Target, a MobA-like NTP transferase domain-containing protein from Alphaproteobacteria: MSAMPTHAMVFAAGLGTRMRPLTNDRPKALVDVDGRCLVDHMLDRLAEAGVGTAVVNSFHFADKLVAHLAPRSTGAPKLIFSREDELAEPLETEGGLVYALHHFPDGPLLTCNADAIWLDDTAIKRMAGAFDPGRMDGLLLLARLDEALGFDGPGDFFMDEAGRLTRRGEAPSAPYAYAGVQITTKAKFDGKSATKRSLARTWFDEWSPKGRLYGLVLDGPWLHVGDPQARLDSEAKLQALRASTQA

Starting nanobody binder, numbered sequentially: EVQLQASGGGLVQAGGSLRLSCAASGRYFSLRPVAWFRQAPGKEREFVTAIRWDGGSTSYTDSVKGRFTISRDNAKNTVYLEMNSLKPEDTAVYYCATTLTLKTALSGRESKYAYWGQGTQVTVSS

Computed backbone of the complex, before any changes:
Amino acid sequence: MSAMPTHAMVFAAGLGTRMRPLTNDRPKALVDVDGRCLVDHMLDRLAEAGVGTAVVNSFHFADKLVAHLAPRSTGAPKLIFSREDELAEPLETEGGLVYALHHFPDGPLLTCNADAIWLDDTAIKRMAGAFDPGRMDGLLLLARLDEALGFDGPGDFFMDEAGRLTRRGEAPSAPYAYAGVQITTKAKFDGKSATKRSLARTWFDEWSPKGRLYGLVLDGPWLHVGDPQARLDSEAKLQALRASTQA
Amino acid sequence: EVQLQASGGGLVQAGGSLRLSCAASGRYFSLRPVAWFRQAPGKEREFVTAIRWDGGSTSYTDSVKGRFTISRDNAKNTVYLEMNSLKPEDTAVYYCATTLTLKTALSGRESKYAYWGQGTQVTVSS
């Protein structure tokens, strides 16, 4: 029985240019969907899963992000802010994690995007139960393309019967997309410099080729909020899904 | 996986009416757009009509506007095509289709649809 990671990195430092004009005066993480900001949707999922601390990074409109989150900063999860707004440019996901790495204890950690919503309240707990650092460098939450909204790409990954992931590569499509949550270990990033780099580079170039990148599939819809129309569509579909479960 | 079954075709005289059904099984059909395409003998499959997941918007190719009506009943996971004032040039195999992802936008492009039903034959005699 694997324990829940105590700490999660929450990525909120993106520029949000595709969400304009909704992001003209706020970071993407503060875009409202169905009465809550995107970052609050993710933090609520972490609270439900029993994650004790979230390290939230910021860049674009960092003061607004911190001010919004201050009332919940001593709650569950407790919040630590990793401000990148004095840097020349955003570090992307791996760079941002490395920049914040000193806030994390040894052992497992979560990384989380703040741009999607799902209703599967067991997903993060199932990831914690499945994570095995002896076999895995990373465990990724996946969305089935046929249950995704707001995502029009061809998919990111194939998955074998053991759960190992391979990149779509030259194939015209793949059935799974990264759903925005990962479990990995702090040790995989020890000694790295905080330079501009995406976690996807490490997945594709290092972990997947060694058979050490694994996936776990989200049960139910994944609503990616990547542009203003996707926000409207997500609200409508969330309301429809809630109405069907309350009936 | 979504599975679709088109039905309700048949032989009808010009000026007549038919109602086609597209019944679905599989997850979240009620969150997907549905389109009808048709293929006449010796011709390419062509777009006929589409309906938004919630029924809030519809699209029709010009040759069927005013004669065909698409609707849906999400409680029954079924989309209907009411065809009135049928003409011999409406003779075709009719297919219903839906998208791979939970799209909202409607499209008349065949390549946007991943799940296809078996066709149902509509024959309009003069």
């Amino acid at each position: 029985m694997s324990a829940m990671p105590t700490h999660a990195m929450v990525f909120a430092a993106g520029l949000g240019t595709r969400m304009r004009p909704l992001t003209n005066d706020r970071p993407k993480a503060l875009v409202d969907v169905d009465g809550r900001c995107l970052v609050d949707h993710m933090l609520d999922r972490l609270a439900e899963a029993g994650v004790g601390t979230a390290v939230v990074n910021s860049f674009h409109f960092a003061d607004k992000l911190v001010a919004h989150l201050a009332p919940r900063s001593t709650g569950a999860p407790k919040l630590i802010f990793s401000r990148e707004d004095e840097l020349a440019e955003p570090l992307e996901t791996e760079g941002g994690l490395v920049y914040a790495l000193h806030h994390f204890p040894d052992g497992p950690l979560l990384t989380c995007n703040a741009d999607a919503i799902w209703l599967d309240d067991t997903a993060i707990k199932r990831m914690a139960g499945a994570f095995d650092p002896g076999r895995m460098d990373g465990l990724l939450l996946l969305a089935r393309l046929d249950e995704a909204l707001g995502f029009d790409g061809p998919g990111d990954f194939f998955m074998d019967e053991a759960g190992r992931l391979t990149r779509r590569g030259e194939a015209p499509s793949a059935p799974y997309a990264y759903a925005g949550v990962q479990i990995t270990t702090k040790a995989k990033f020890d000694g790295k410099s905080a330079t501009k780099r995406s976690l996807a580079r490490t997945w594709f170039d290092e972990w997947s080729p060694k058979g050490r990148l694994y996936g776990l599939v989200l049960d139910g819809p994944w609503l990616h909020v990547g542009d203003p129309q996707a926000r409207l569509d997500s609200e409508a579909k969330l309301q429809a899904l809630r109405a069907s479960t309350q009936a | 996986e979504v599975q679709l079954q088109a039905s309700g075709g048949g032989l009808v005289q010009a000026g007549g009416s038919l109602r086609l059904s597209c019944a679905a099984s599989g997850r979240y059909f009620s969150l997907r757009p549905v389109a009808w395409f048709r293929q006449a003998p010796g011709k390419e499959r062509e777009f006929v009509t589409a309906i938004r997941w919630d029924g809030g918007s519809t699209s029709y190719t010009d040759s069927v506007k005013g004669r065909f009506t698409i609707s849906r009943d999400n409680a029954k996971n079924t989309v209907y095509l009411e065809m009135n004032s049928l003409k011999p040039e409406d003779t075709a195999v009719y297919y219903c289709a839906t998208t791979l992802t939970l799209k909202t936008a409607l499209s008349g492009r065949e390549s946007k649809y991943a799940y296809w039903g078996q066709g149902t034959q509509v024959t309009v005699s003069s």

All structures and outcomes here are computed predictions, not experimental measurements.

## Trial 1

Y28E+R32H, both in CDR1, was predicted to bind far worse than the starting design, which remained the incumbent. Binder Y28 had packed against target E147, G220, P221 and L241, while R32 hydrogen-bonded to the target's D146 backbone. The variant had no reliable pose. Glutamate may have been repelled by E147, and histidine may have lacked arginine's reach.

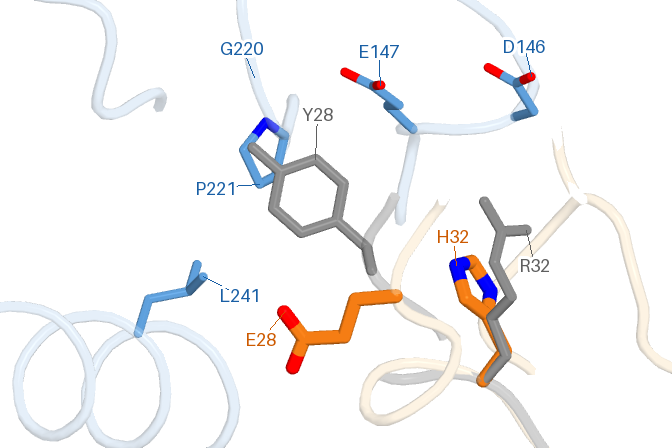
Y28E+R32H laid onto the incumbent's pose near target D146, E147 and P221, with old side chains gray, new ones orange and target residues blue. Only one of the repeated predictions is pictured each time, with dashes for its possible hydrogen bonds; a bond that most other predictions lack is treated as absent in the text.

## Trial 2

Y28Q+T101W was predicted to destabilize the complex severely. No convincing placement emerged. Glutamine avoided a negative charge but still removed the ring that lay against target P221 and L241. In CDR3, T101 had only grazed target L145, A148 and F151, though that need not have meant there was room for tryptophan.

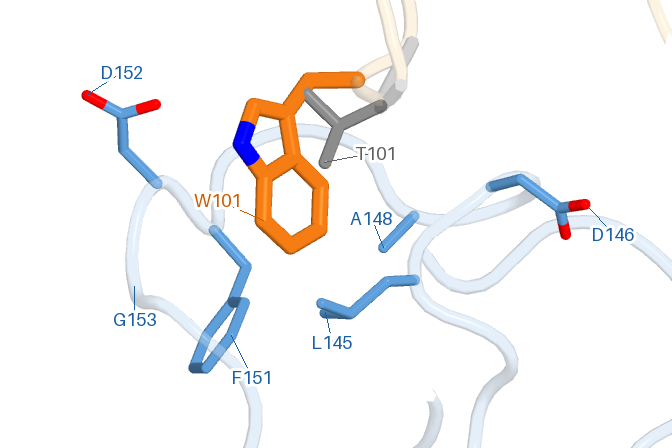
T101W overlaid on the incumbent's pose, with target L145, A148 and F151.

## Trial 3

With L31K+Y115R, the binder was predicted to bind much worse. L31 in CDR1 had packed against target K237 and L241 and hydrogen-bonded to K237 through its backbone. Y115 in CDR3 had rested on target D146 and hydrogen-bonded to it. The variant's pose was uncertain, but a lysine beside target K237 plausibly traded nonpolar packing for charge repulsion.

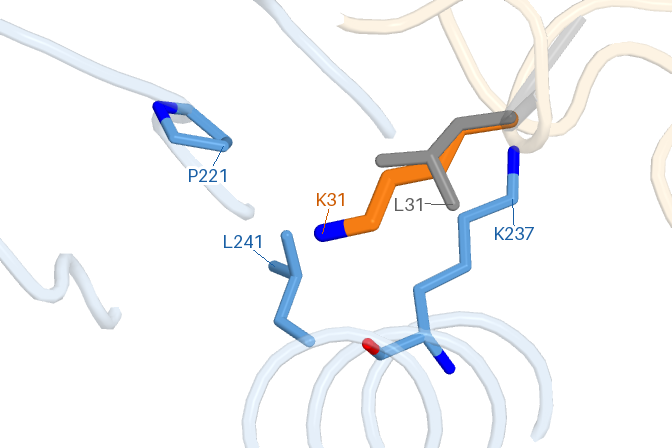
L31K superimposed on the incumbent's pose beside target P221, K237 and L241.

## Trial 4

Y28L+Y115T was predicted to bind worse, though by less than the preceding variants. It too lacked a dependable pose. Leucine kept position 28 hydrophobic without offering a flat face to target G220 and P221, and threonine was probably too short to reproduce Y115's contact with target D146.

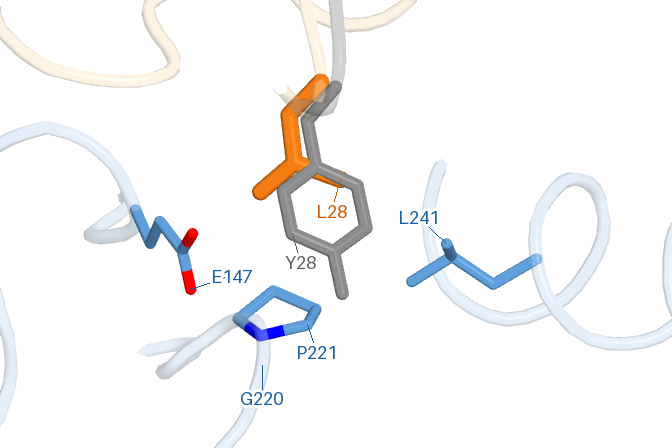
Y28L with target E147, G220, P221 and L241.

## Trial 5

The adjacent CDR3 mutations L100S+T101K were predicted to destabilize the complex greatly. L100 had packed against target L145 and D146, with T101 just brushing L145. The variant could not be placed with confidence. A small polar residue and a charged one may have been poor cover for that target leucine.

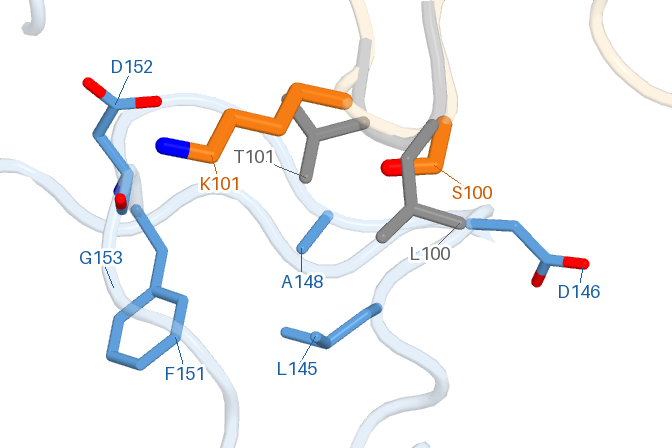
L100S+T101K laid onto the incumbent's pose near target L145, D146 and F151.

## Trial 6

Y28H+L102I was predicted to bind far worse, and its pose was unresolved. L102 in CDR3 had packed along target E147, A148 and L149, while its backbone hydrogen-bonded to the A148 backbone and to K237. Isoleucine branches closer to the main chain and might have disturbed that fit. Histidine also gave position 28 a smaller, more polar ring, so either mutation could have been responsible.

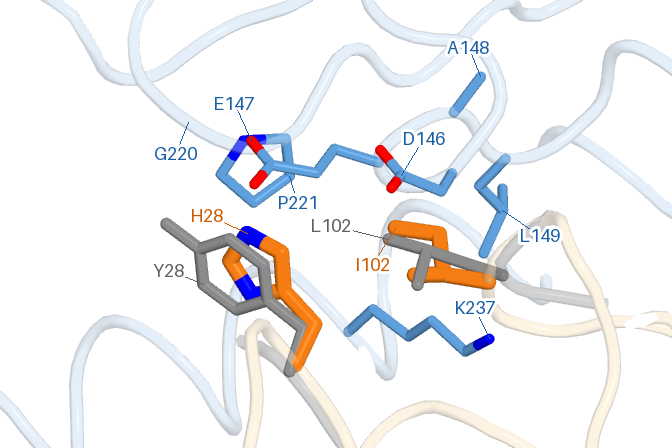
Y28H+L102I overlaid on the incumbent's pose, with target E147, A148, L149, P221 and K237.

## Trial 7

For Y28P+T104Q, the complex was predicted to be strongly destabilized. T104 in CDR3 had packed against and hydrogen-bonded to D233 on a target helix. No trustworthy pose showed whether the longer glutamine could do the same. Proline removed the aromatic surface at position 28 and may also have constrained CDR1 unfavorably.

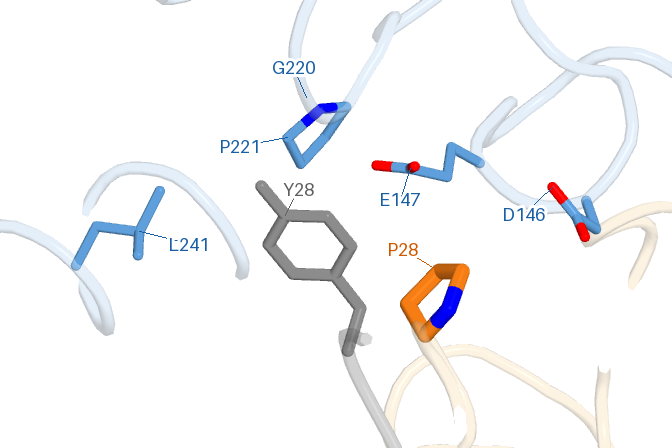
Y28P near target E147, G220, P221 and L241.

## Trial 8

Y28F+S30F, both in CDR1, was predicted to bind better and became the incumbent. F28 kept the tyrosine's packing against target E147, G220, P221 and L241, suggesting that the hydroxyl was dispensable. Whereas S30 had made no consistent contact, F30 lay against A240 on the target helix. Binder R27 lost its packing on E147 but kept its salt bridges. The added nonpolar contact was a plausible source of the gain, although neither mutation was tested alone.

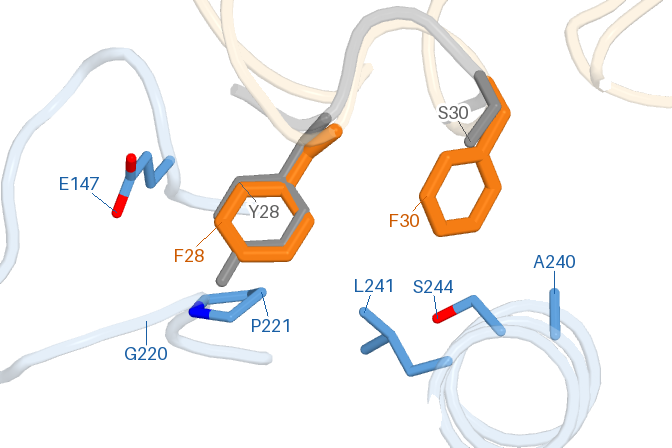
Y28F+S30F with target E147, P221, A240, L241 and S244.

## Trial 9

L31Q+L100H was predicted to bind much worse than the new incumbent. Both mutations put polar groups where a leucine had packed: L31 against target K237 and L241, and L100 against target L145 and D146. With no credible pose for the variant, lost hydrophobic contact was a likely but unconfirmed explanation.

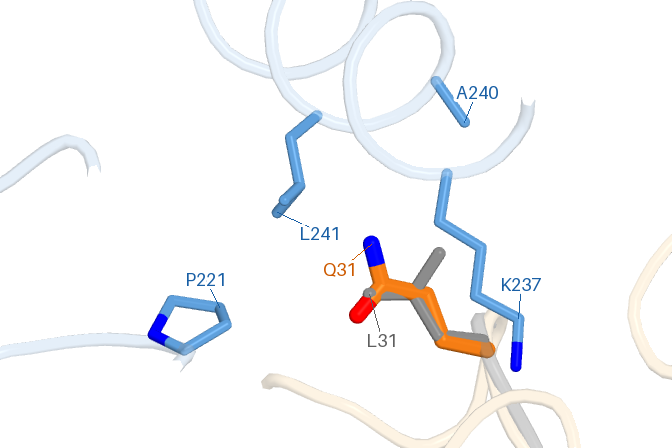
L31Q laid onto the incumbent's pose beside target K237, A240 and L241.

## Trial 10

F30G+T101V was predicted to destabilize the complex heavily, leaving its arrangement uncertain. Glycine removed the ring on target A240 and probably loosened CDR1. Valine preserved the shape of T101, which now packed on target L145, but lacked its hydroxyl. Since the starting design had found a pose with serine at position 30, losing the ring seemed an incomplete explanation.

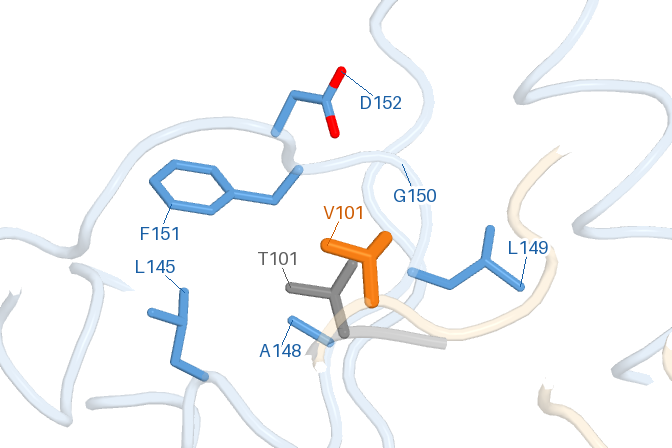
T101V superimposed on the incumbent's pose near target L145, A148 and F151.

## Trial 11

The CDR3 pair L102Y+T104S was predicted to bind far worse. No clear binding mode was found. Tyrosine may have been too bulky where L102 fitted along target E147, A148 and L149. Serine retained a hydroxyl like the one T104 offered to target D233 and K237, but lacked the methyl group that may have helped it pack on D233.

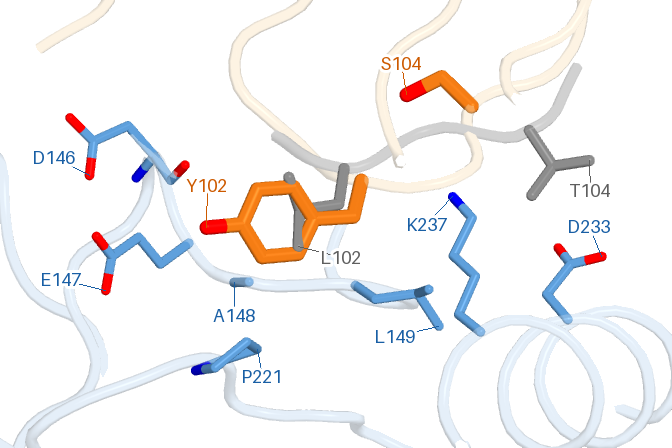
L102Y+T104S overlaid on the incumbent's pose, with target A148, L149, D233 and K237.

## Trial 12

With R27N+T101M, the complex was predicted to be greatly destabilized. R27 in CDR1 had formed salt bridges with target E147 and D219, which a short, neutral asparagine could not replace. Methionine was longer than the threonine that had rested on target L145. The pose was too uncertain to show which change mattered.

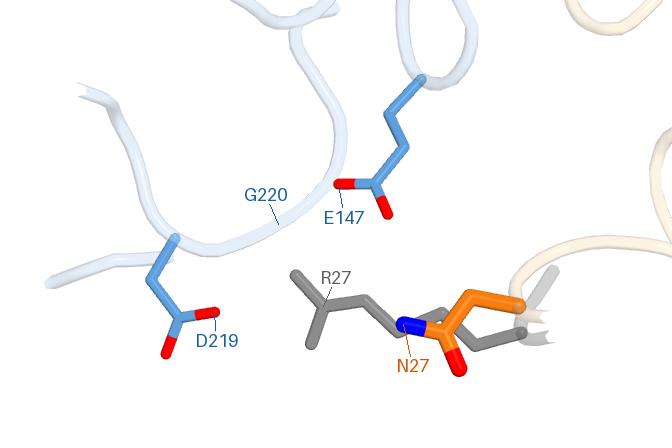
R27N laid onto the incumbent's pose near target E147, D219 and G220.

## Trial 13

R27Y+F28Y was predicted to bind far worse, and the binder shifted to a different pose. In place of the salt bridges to target E147 and D219, Y27 hydrogen-bonded to target D34 and packed on D34, R36 and H41. Y28 left the target's P221 patch, hydrogen-bonding to H41 and R45 and packing on D44, R45 and L119. Because Y28 had suited the original site in the starting design, losing the arginine was the likelier cause.

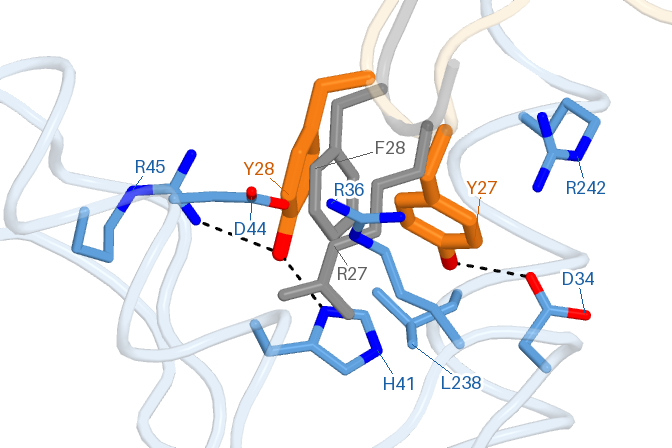
R27Y+F28Y with the old binder laid onto the new pose, near target D34, R36, H41, D44 and R45.

## Trial 14

W53F+L100D was predicted to bind worse. In CDR2, W53 had spanned target A236, K237 and A240, whereas the smaller F53 no longer reached A240. D100 gave up the leucine's packing on target L145 and only skimmed D146, perhaps repelled by its like charge. Binder L102 gained contact with target P221 but lost its backbone hydrogen bond to A148. The binder's R32 bond to D146 and T101 packing on L145 also disappeared, suggesting a looser hold on this target loop.

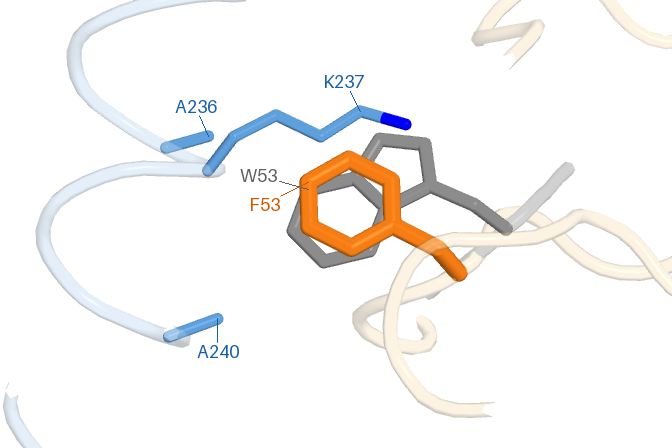
W53F with target A236, K237 and A240.

## Trial 15

L31F+T104H was predicted to destabilize the complex sharply. Both mutations introduced rings around target K237, where L31 had packed and T104 had hydrogen-bonded. The variant had no well-defined pose, but crowding was a possibility. Together with the lysine and glutamine variants, this hinted that position 31 needed leucine's shape as well as its hydrophobicity.

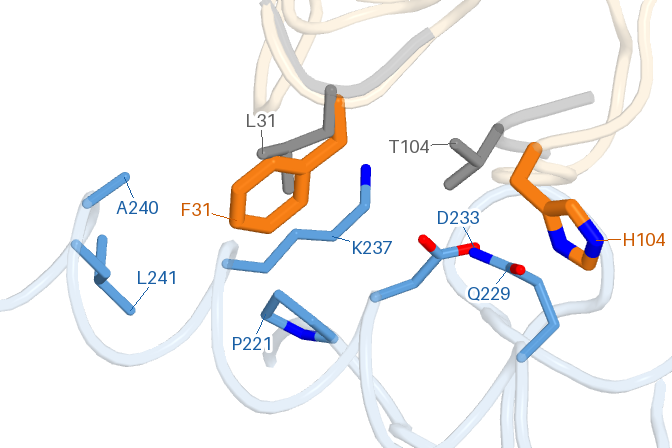
L31F+T104H near target D233, K237 and L241.

## Trial 16

With F30N+W53F, the binder was predicted to bind worse. N30 hydrogen-bonded to target S244 instead of packing on A240, and F53 again touched only A236 and K237, so neither position covered A240. Binder R27 regained packing on target E147, while T104 lost its hydrogen bond to D233. The new polar contact apparently did not make up for the lost aromatic packing.

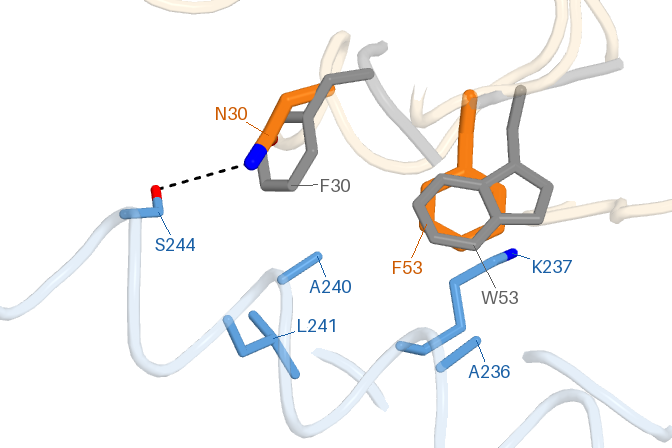
F30N+W53F with target A236, K237, A240 and S244.

## Trial 17

P33S+K112G was predicted to stabilize the complex and became the incumbent. Neither position 33 in CDR1 nor position 112 in CDR3 made a persistent target contact, before or after. Binder L102 gained packing on target P221. Meanwhile, binder K103 lost its salt bridge to D152 and its backbone hydrogen bond to K237, and T104 lost its hydrogen bond to D233. These contacts did not explain the improvement, which may have come indirectly from greater freedom in the loops.

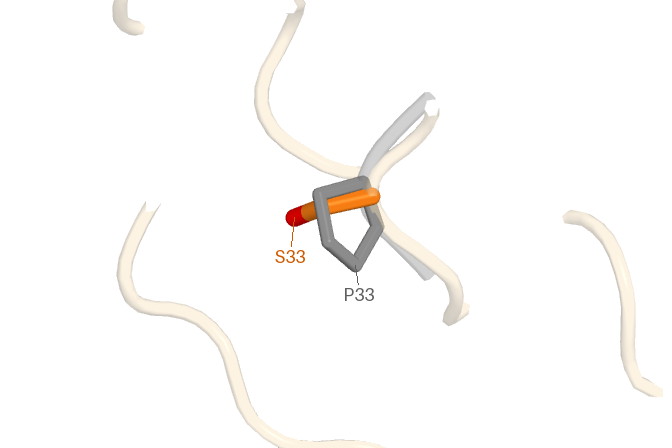
P33S, with no target residue close enough to be drawn.

## What the predictions favored

The best design carried Y28F+S30F+P33S+K112G and was predicted to bind far better than the start, with moderate confidence in its modelled interface.

Final sequence: EVQLQASGGGLVQAGGSLRLSCAASGRFFFLRSVAWFRQAPGKEREFVTAIRWDGGSTSYTDSVKGRFTISRDNAKNTVYLEMNSLKPEDTAVYYCATTLTLKTALSGRESGYAYWGQGTQVTVSS

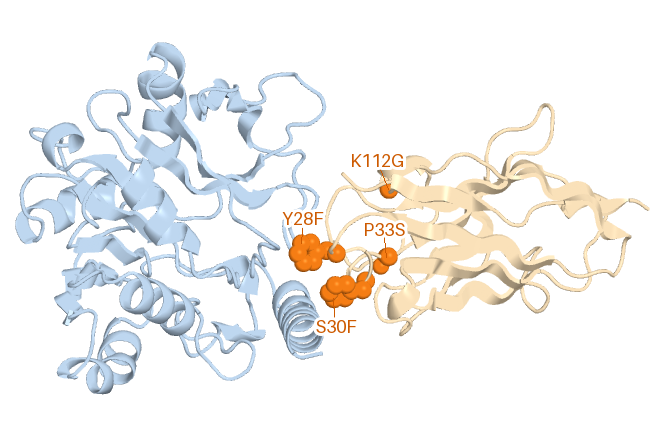
The final complex, with the target pale blue, the binder pale orange and side chains that differ from the start as orange spheres.

Because mutations came in pairs, preferences at single positions remained inferences. On the target's helix, the predictions favored nonpolar cover: binder F30 on A240, L241 and S244, L31 on K237 and L241, and the large ring of W53 across A236, K237 and A240. The compact, polar T104 packed on target D233 and hydrogen-bonded to K237.

On the target's loops, they favored a positive charge at binder position 27 for E147 and D219, and phenylalanine or tyrosine at 28 over G220 and P221. Binder L100 and T101 covered target L145, while R32 and Y115 met D146. L102 tied the two regions together, packing on target E147, A148, L149 and P221 and hydrogen-bonding through its backbone to A148 and K237.

The predictions argued against removing R27, shrinking the rings at 28, 30 or 53, replacing the leucines at 31, 100 or 102, or swapping T101 or T104. Like charges beside target D146, E147 or K237 also appeared only in poorer designs. The favored changes kept the core packing, extended aromatic cover along the helix, or altered loop residues outside the interface.